How does a small protein hold on to a β-sheet face where greasy side chains lie close to charged ones? It has to cover the oily patch without stranding a charge away from water. That is the problem posed by the dimerization domain of a pyridine nucleotide-disulfide oxidoreductase from Actinomycetes, approached here with a 79-residue minibinder. Every structure and outcome below is a model's prediction, plausible but untested.

Target: MVVDEYQRTSARNVFALGDVSSPYQLKHVANHEARVVQHNLLCDWDDTASMAVTDHRYVPAAVFTDPQLAAVGLTENEAVARGFDVCVAIQDYGDVGYGWAMEDTTGFLKLIAERGSGRLLGAHIMGHQASSIIQPLIQAMSFGLTAAEMARGQYWIHPALPEVVENALLNLR

Starting binder: QPDQARAEMANGSLEIEITRPNGSVQKAVIPFGDRISDLFDEVLSIKAKADGRIATVDLEFLDDGKLRKVPLKIKLAPQ

Structure prediction before any mutation:
Amino acid sequence: MVVDEYQRTSARNVFALGDVSSPYQLKHVANHEARVVQHNLLCDWDDTASMAVTDHRYVPAAVFTDPQLAAVGLTENEAVARGFDVCVAIQDYGDVGYGWAMEDTTGFLKLIAERGSGRLLGAHIMGHQASSIIQPLIQAMSFGLTAAEMARGQYWIHPALPEVVENALLNLR
Amino acid sequence: QPDQARAEMANGSLEIEITRPNGSVQKAVIPFGDRISDLFDEVLSIKAKADGRIATVDLEFLDDGKLRKVPLKIKLAPQ
Repeated sequence: MVVDEYQRTSARNVFALGDVSSPYQLKHVANHEARVVQHNLLCDWDDTASMAVTDHRYVPAAVFTDPQLAAVGLTENEAVARGFDVCVAIQDYGDVGYGWAMEDTTGFLKLIAERGSGRLLGAHIMGHQASSIIQPLIQAMSFGLTAAEMARGQYWIHPALPEVVENALLNLR
Repeated sequence: QPDQARAEMANGSLEIEITRPNGSVQKAVIPFGDRISDLFDEVLSIKAKADGRIATVDLEFLDDGKLRKVPLKIKLAPQ
């Protein structure tokens, strides 16, 4: 079933979500779509200015292997294909204090942003707690923070593994 | 006698097959999805082993020209 960005079907006053309408078929995507539908059921059908929009730009994914895998947003290739001028940082866990102390030799974060604007386009993590460490990036992308705002506009606990994210943000080239 | 294991990347998934010494076969499919599968675009080697409920898939791959070697450990369902 096909829906628009407000989860509206072609039938007036009918909304859809989840596996029936969603190309992603993920539980956290279905939950997001459900909240969009909950909001929009209280709006007039034609009043899109009051409606919530489903955000599929920043669909996160995680795989619970050891180490974990996590991703959000675009791959580097997808960002280039869409015409972005990208900058990239790759930050190994072993190069931050906490990851070094853990003797982590495999974990890394790949971060993709738009050159100039600092708009965050995507992130990919392989490593211990990847599904948790990626969450600040999901939040930043959802609220439109730039790399500089995210890196410099908040505290980062030291020593802590999330410093992988801070370092990646500061090392975007 | 050790378990026999093999693994392959197929259609955005890591597919694992374990043959136990008694001849029983256990299969696991770990869906990476498109975004995560792109980390493994240039897979050079996949080797699998199993020990009880743990399968280890030793991946060697390129990421932006850098060689990465990762032992992915997967907890298998009870037999």

The binder meets the target mainly through its helix, the neighboring loops and two strands. All mutations are in the binder, and each mutant is built on the running best and compared with it.

## Mutant 1

Binder I30 grazes target V63 and T65, L39 packs against target F108 and H124, and F61 against target M126. Will the target be bound less tightly after I30G, L39S and F61M?

Yes, much less tightly, the model predicts, and it finds no convincing pose. Stripping away so much hydrophobic bulk is the likely cause.

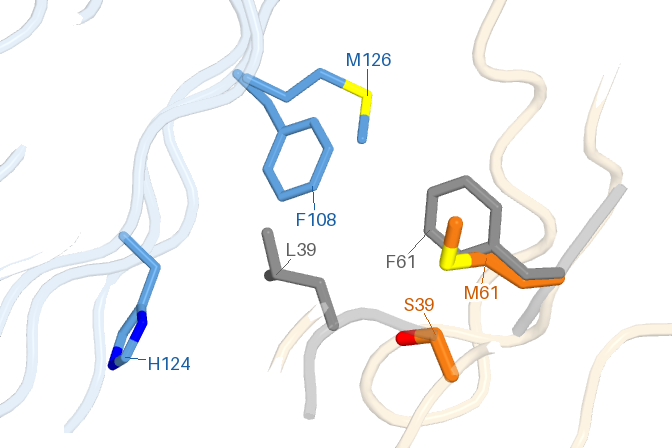
L39S and F61M laid onto the earlier pose near target F108, H124 and M126, with old side chains gray, new ones orange and target residues blue. The close-ups each come from a single predicted structure, whose polar contacts are dashed; the text follows the consensus of the predictions, so the two can differ.

## Mutant 2

Binder P31 brushes target V63, while F40 rests on target L69 and M126. Is it true that P31V with F40Y would impair recognition?

True, predicted recognition is badly impaired. V31 still only brushes the target, and Y40 loses steady contact, perhaps because its hydroxyl suits that oily spot poorly.

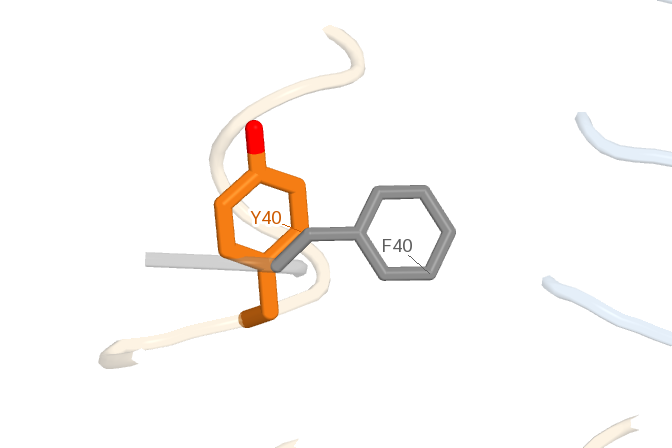
F40Y, with the old binder laid onto the new pose and no target residue near enough to draw.

## Mutant 3

Binder F32 lies on target V63 and L69, R35 hydrogen-bonds to the target's G73 backbone, and I36 covers target A61, A62, L69 and A70. What do F32L, R35S and I36L do to affinity?

They leave computed affinity about unchanged, and are not kept. L32 makes little contact, but L36 spreads across the same patch and the backbone of S35 bonds to target H124, which may compensate.

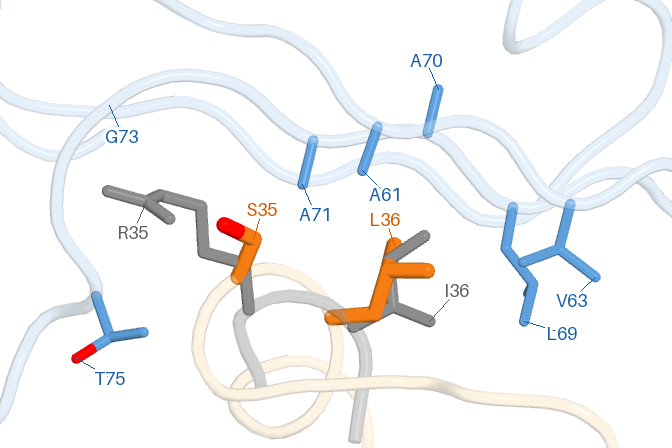
I36L and R35S near target A61, V63, L69, A71 and G73.

## Mutant 4

Binder D38 touches target T75, R68 pairs with target D92, L72 sits on target P67, and K73 bonds backbone to backbone with target D66. Would I regret ordering D38S, R68W, L72K and K73N together?

Probably, since predicted binding gets far worse, with no reliable pose. Removing a salt bridge while putting charge into a hydrophobic contact could explain it.

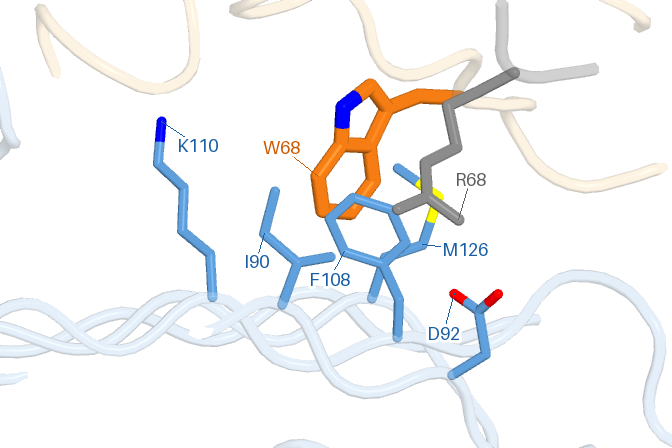
R68W laid onto the earlier pose near target I90, D92 and F108.

## Mutant 5

Binder D38 touches target T75, and A77 has no steady partner. Do D38S and A77P tend to improve or spoil binding?

They improve it in the model, giving a new running best. S38 keeps the T75 contact, and P77 stays clear of the target. Shedding an acid near target E76 may help, as may stiffening the tail with proline.

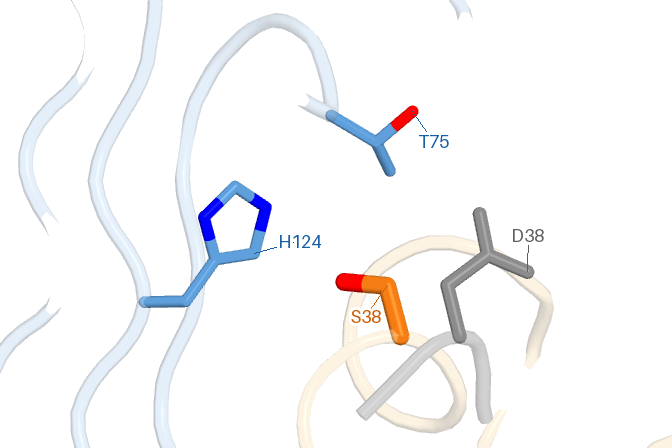
D38S beside target T75 and H124.

## Mutant 6

Binder R35 now bonds to target G73 and pairs with target E78, F61 covers target F108 and M126, and D64 lies between target E76 and K110. I16 makes no steady contact. How do I16L, R35Q, F61Y and D64K alter the interaction?

The modelled interaction is greatly diminished. K64 gains a salt bridge to target E76, but Q35 loses the one to E78 and Y61 hardly reaches its partners. No single mutation can be blamed.

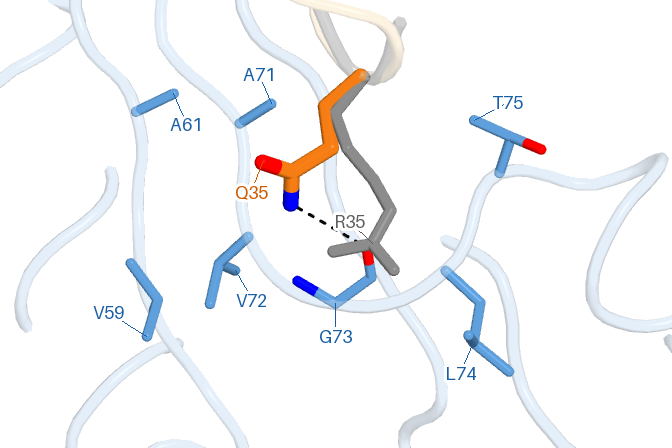
R35Q near target G73, L74 and T75.

## Mutant 7

Binder I36 fills the patch around target A61 and L69, P31 skims target V63, and P71 skims target D66 and P67. Is the target held less tightly after P31F, I36L and P71I?

Yes, predicted binding is far weaker. The new residues touch much the same partners, so contacts explain little. Replacing two prolines might loosen the binder's backbone.

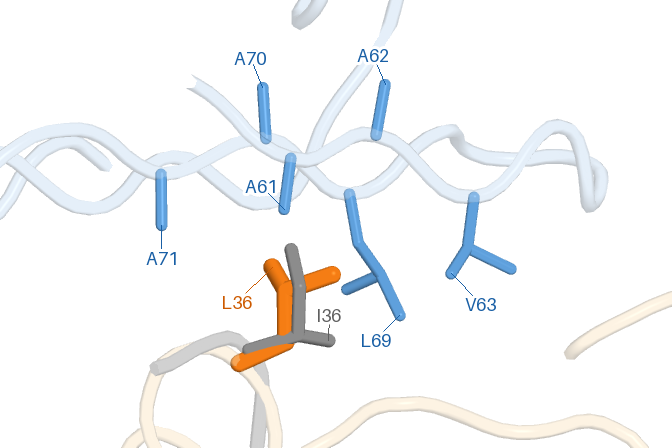
I36L among target A61, V63, L69 and A71.

## Mutant 8

Binder P31 barely reaches target V63, while F32 lies against target V63 and L69. Would P31I with F32M really impair recognition?

No, predicted recognition stays about steady, and the running best stands. M32 keeps only V63, while I31 gains a backbone hydrogen bond to target L17 and touches target V20, possibly an even trade.

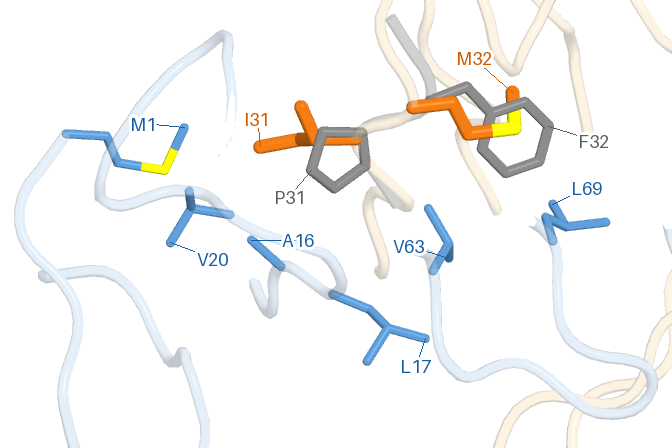
P31I and F32M near target L17, V20, V63 and L69, with the old binder laid onto the new pose.

## Mutant 9

Binder F32 packs against target V63 and L69, and K73 makes its backbone bond to target D66. What happens to affinity with F32Y and K73N?

Computed affinity drops sharply. N73 keeps the bond, but Y32 trades target V63 for A61, and binder R35 loses packing nearby. A polar ring may sit awkwardly on this patch.

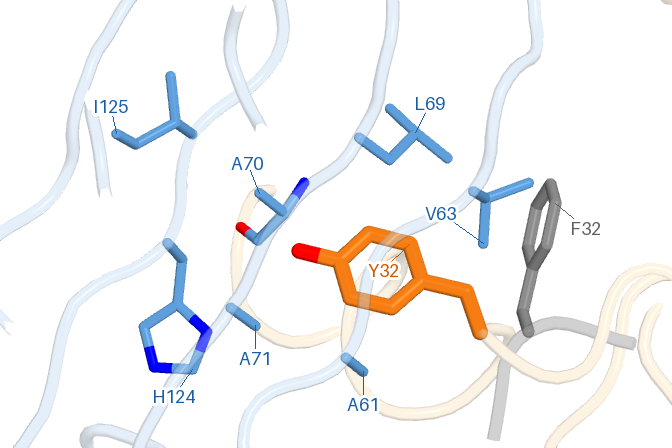
F32Y near target A61, V63 and L69.

## Mutant 10

Binder F61 covers target F108 and M126, and L72 rests on target P67. Is F61P with L72K an order I'd regret?

Probably, as predicted binding collapses and no credible pose emerges. Proline lacks the backbone NH that strand pairing uses, and lysine is a poor stand-in for leucine, so either could be responsible.

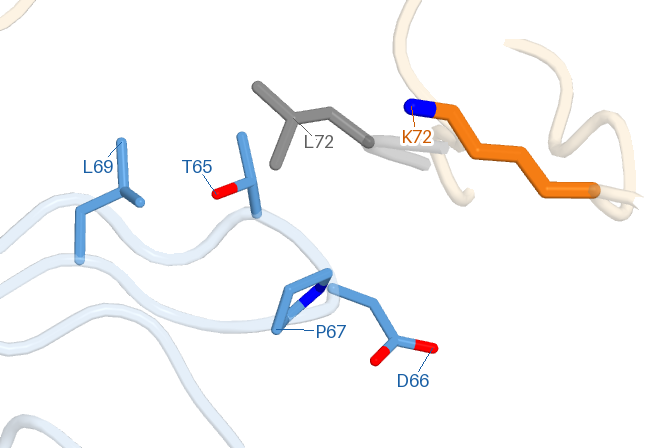
L72K laid onto the earlier pose near target T65, D66 and P67.

## Mutant 11

Binder D63 lies on target F108. D64 touches target I90 and pairs with target K110, but sits near the like charge of target E76. A10 has no steady contact. Do A10K, D63L and D64R help or spoil binding?

They help, by prediction, and all three carry forward. L63 packs against target I90 and F108, while R64 forms a salt bridge with E76 and lies along target V88 and I90. The pair plausibly suits this greasy, acid-edged corner better than two aspartates. K10 remains off the interface.

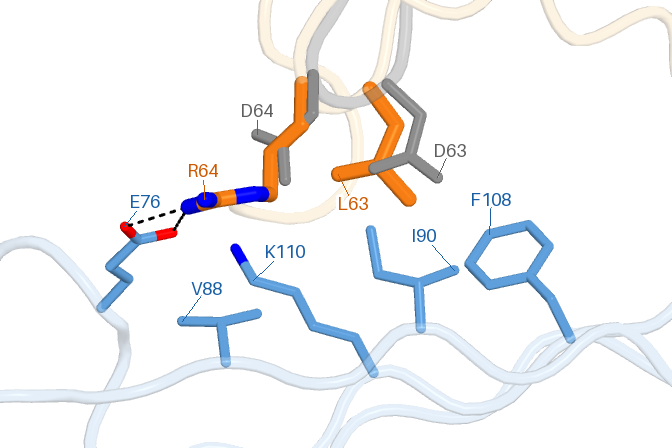
D64R and D63L near target E76, V88, I90 and F108.

## Mutant 12

Binder R35 now hydrogen-bonds to the target's V59 backbone, and K73 to its D66 backbone. How does the interaction change with R35L and K73Y?

It is diminished in the model. Y73 keeps its bond, but L35 swaps polar contacts for packing on target L69 and A71. Binder I36 loses target A61 through V63, suggesting that the helix shifts.

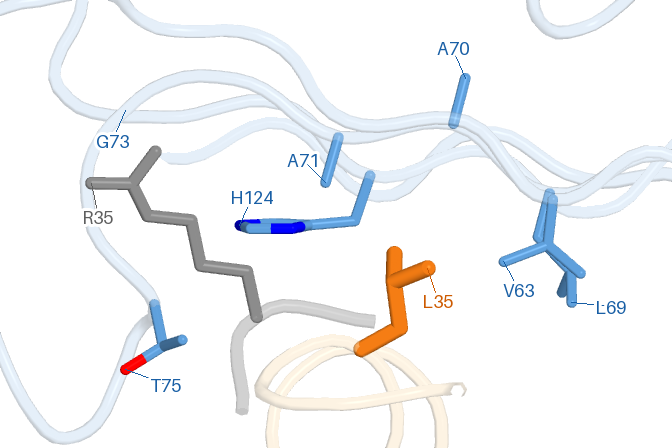
R35L near target L69, A71 and H124.

## Mutant 13

Binder R35 bonds to target V59 and H124, F61 covers target F108 and M126, and L63 covers target I90 and F108. Will R35E, F61A and L63Y loosen the grip?

Yes, greatly, according to the prediction. E35 pairs with target K110 but approaches the acidic target E76. A61 of the binder loses contact and Y63 keeps only I90, so uncovering target F108 is one likely cost.

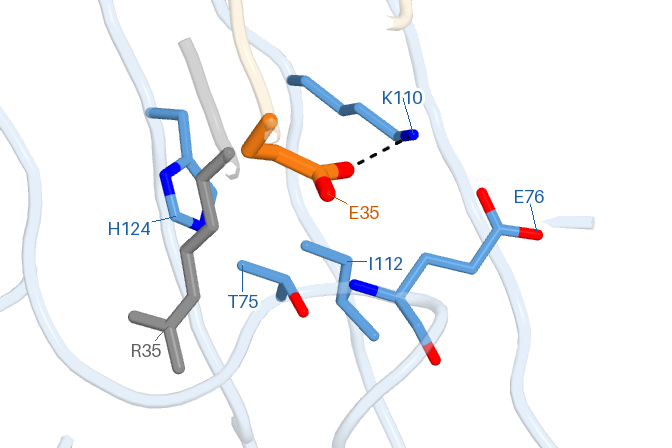
R35E near target E76, K110 and H124, with the old binder laid onto the new pose.

## Mutant 14

Binder F32 touches target V63, R64 pairs with target E76, and K66 pairs with target D92. Is it fair to say that F32H, R64K and K66E would impair recognition?

It is, as modelled recognition declines. H32 moves to target L26 and A61. K64 keeps its salt bridge but nears target K110, and E66 faces D92, so like-charge repulsion probably contributes.

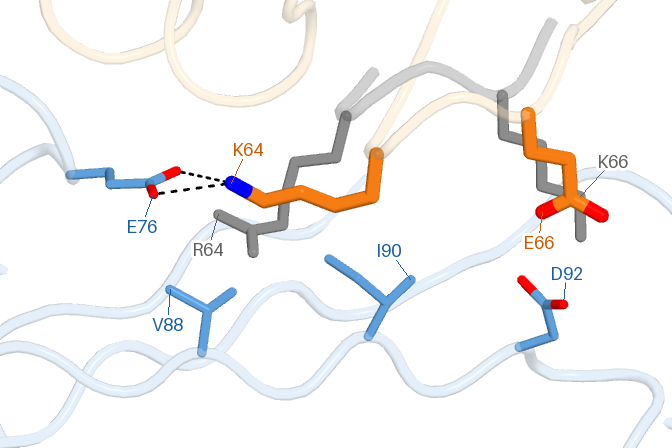
R64K and K66E near target E76, V88, I90 and D92.

## Mutant 15

Binder F61 spans target F108 and M126, while K69 just grazes target T106. What do F61M and K69A do to affinity?

They lower predicted affinity steeply. Position 69 remains marginal, but M61 reaches only M126, hinting that a ring bridges the two target residues better than a flexible chain.

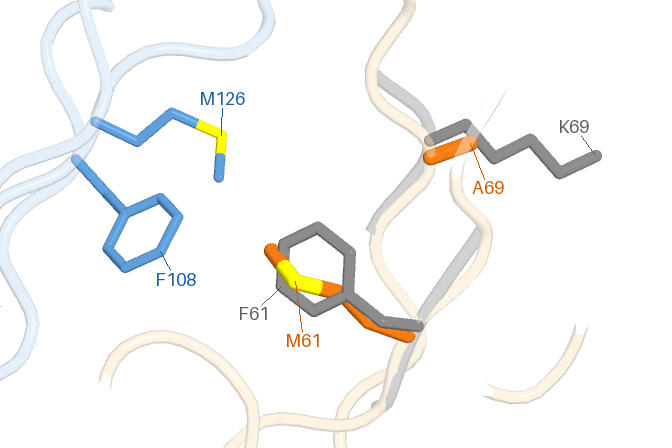
F61M and K69A, with target F108 and M126.

## Mutant 16

Binder I30 lightly touches target V63 and T65, and L39 nestles against target F108, K110 and H124. Would I regret ordering I30M with L39R?

Probably, because computed binding is far worse. M30 packs more closely, but R39 retains only H124. A positive charge likely fits badly in a greasy site bordered by lysine.

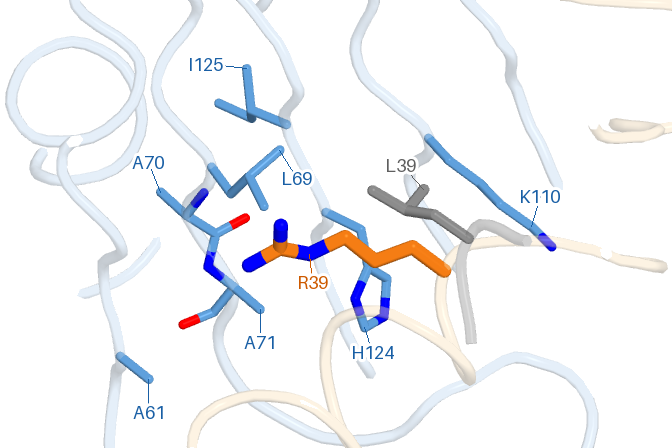
L39R near target L69, K110 and H124.

## Mutant 17

Binder Q4 has no steady contact, and P31 skims target V63. Do Q4P and P31I tend to improve binding or spoil it?

They improve predicted binding, and both join the running best. Neither gains a contact, so the reason is unclear, though nearby binder I30 settles onto target T65 and F32 regains target L69.

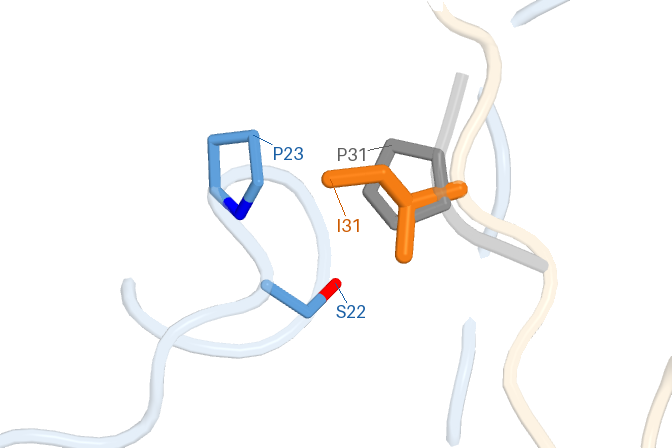
P31I, with target S22 and P23.

## Mutant 18

Binder I30 touches target T65, F61 covers target F108 and M126, and S37 and K75 have no steady partners. How do I30V, S37M, F61Y and K75R alter the interaction?

The computed interaction is enhanced, and all four are kept. Y61 holds both partners, unlike in mutant 6, so context seems to matter. V30 only grazes target V63, and M37 and R75 stay off the interface. Binder S38 gains hydrogen bonds to target K110 while K66 loses its salt bridge, and no one mutation can take the credit.

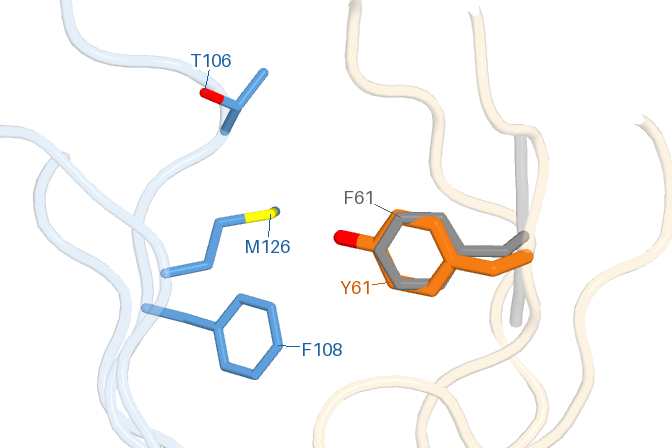
F61Y near target T106, F108 and M126.

## What this target wants

Mutant 18 is the overall best, predicted to bind far better than the start. It carries Q4P, A10K, I30V, P31I, S37M, D38S, F61Y, D63L, D64R, K75R and A77P.

Final binder: QPDPARAEMKNGSLEIEITRPNGSVQKAVVIFGDRIMSLFDEVLSIKAKADGRIATVDLEYLLRGKLRKVPLKIRLPPQ

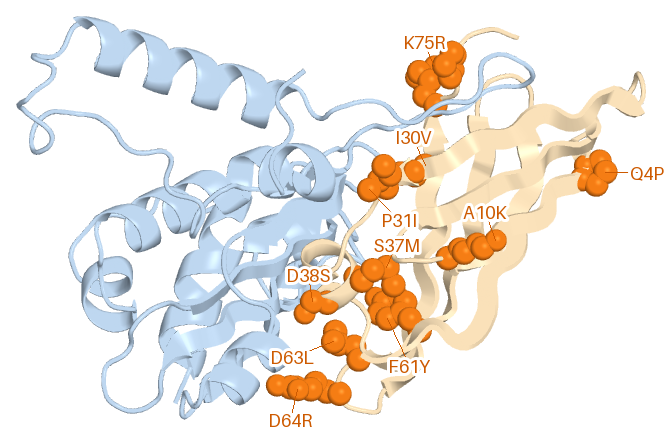
The final complex, with the target pale blue, the binder pale orange and side chains that differ from the start as orange spheres.

The predictions favor a hydrophobic center. Binder F32 and I36 cover the target's V63 and L69 patch, while L39, F40, an aromatic ring at 61 and leucine at 63 cover the surface formed by target I90, F108 and M126. Binder V70 and L72 lie on target P67. Backbone hydrogen bonds secure the edges, joining binder K27, V29 and K73 to target L17, F15 and D66.

Around the rim, they favor arginines at binder 64 and 68 facing target E76 and D92, and a small neutral serine at 38 near target K110. Arginine at 35 reaches the target backbone, although serine is tolerated there in one combination.

They disfavor polar or charged residues at binder 39 and 72, polar rings at 32 and 40, loss of the ring at 61, and an acid facing target D92. Every mutant combines several mutations, so these preferences are inferences, best tested one at a time.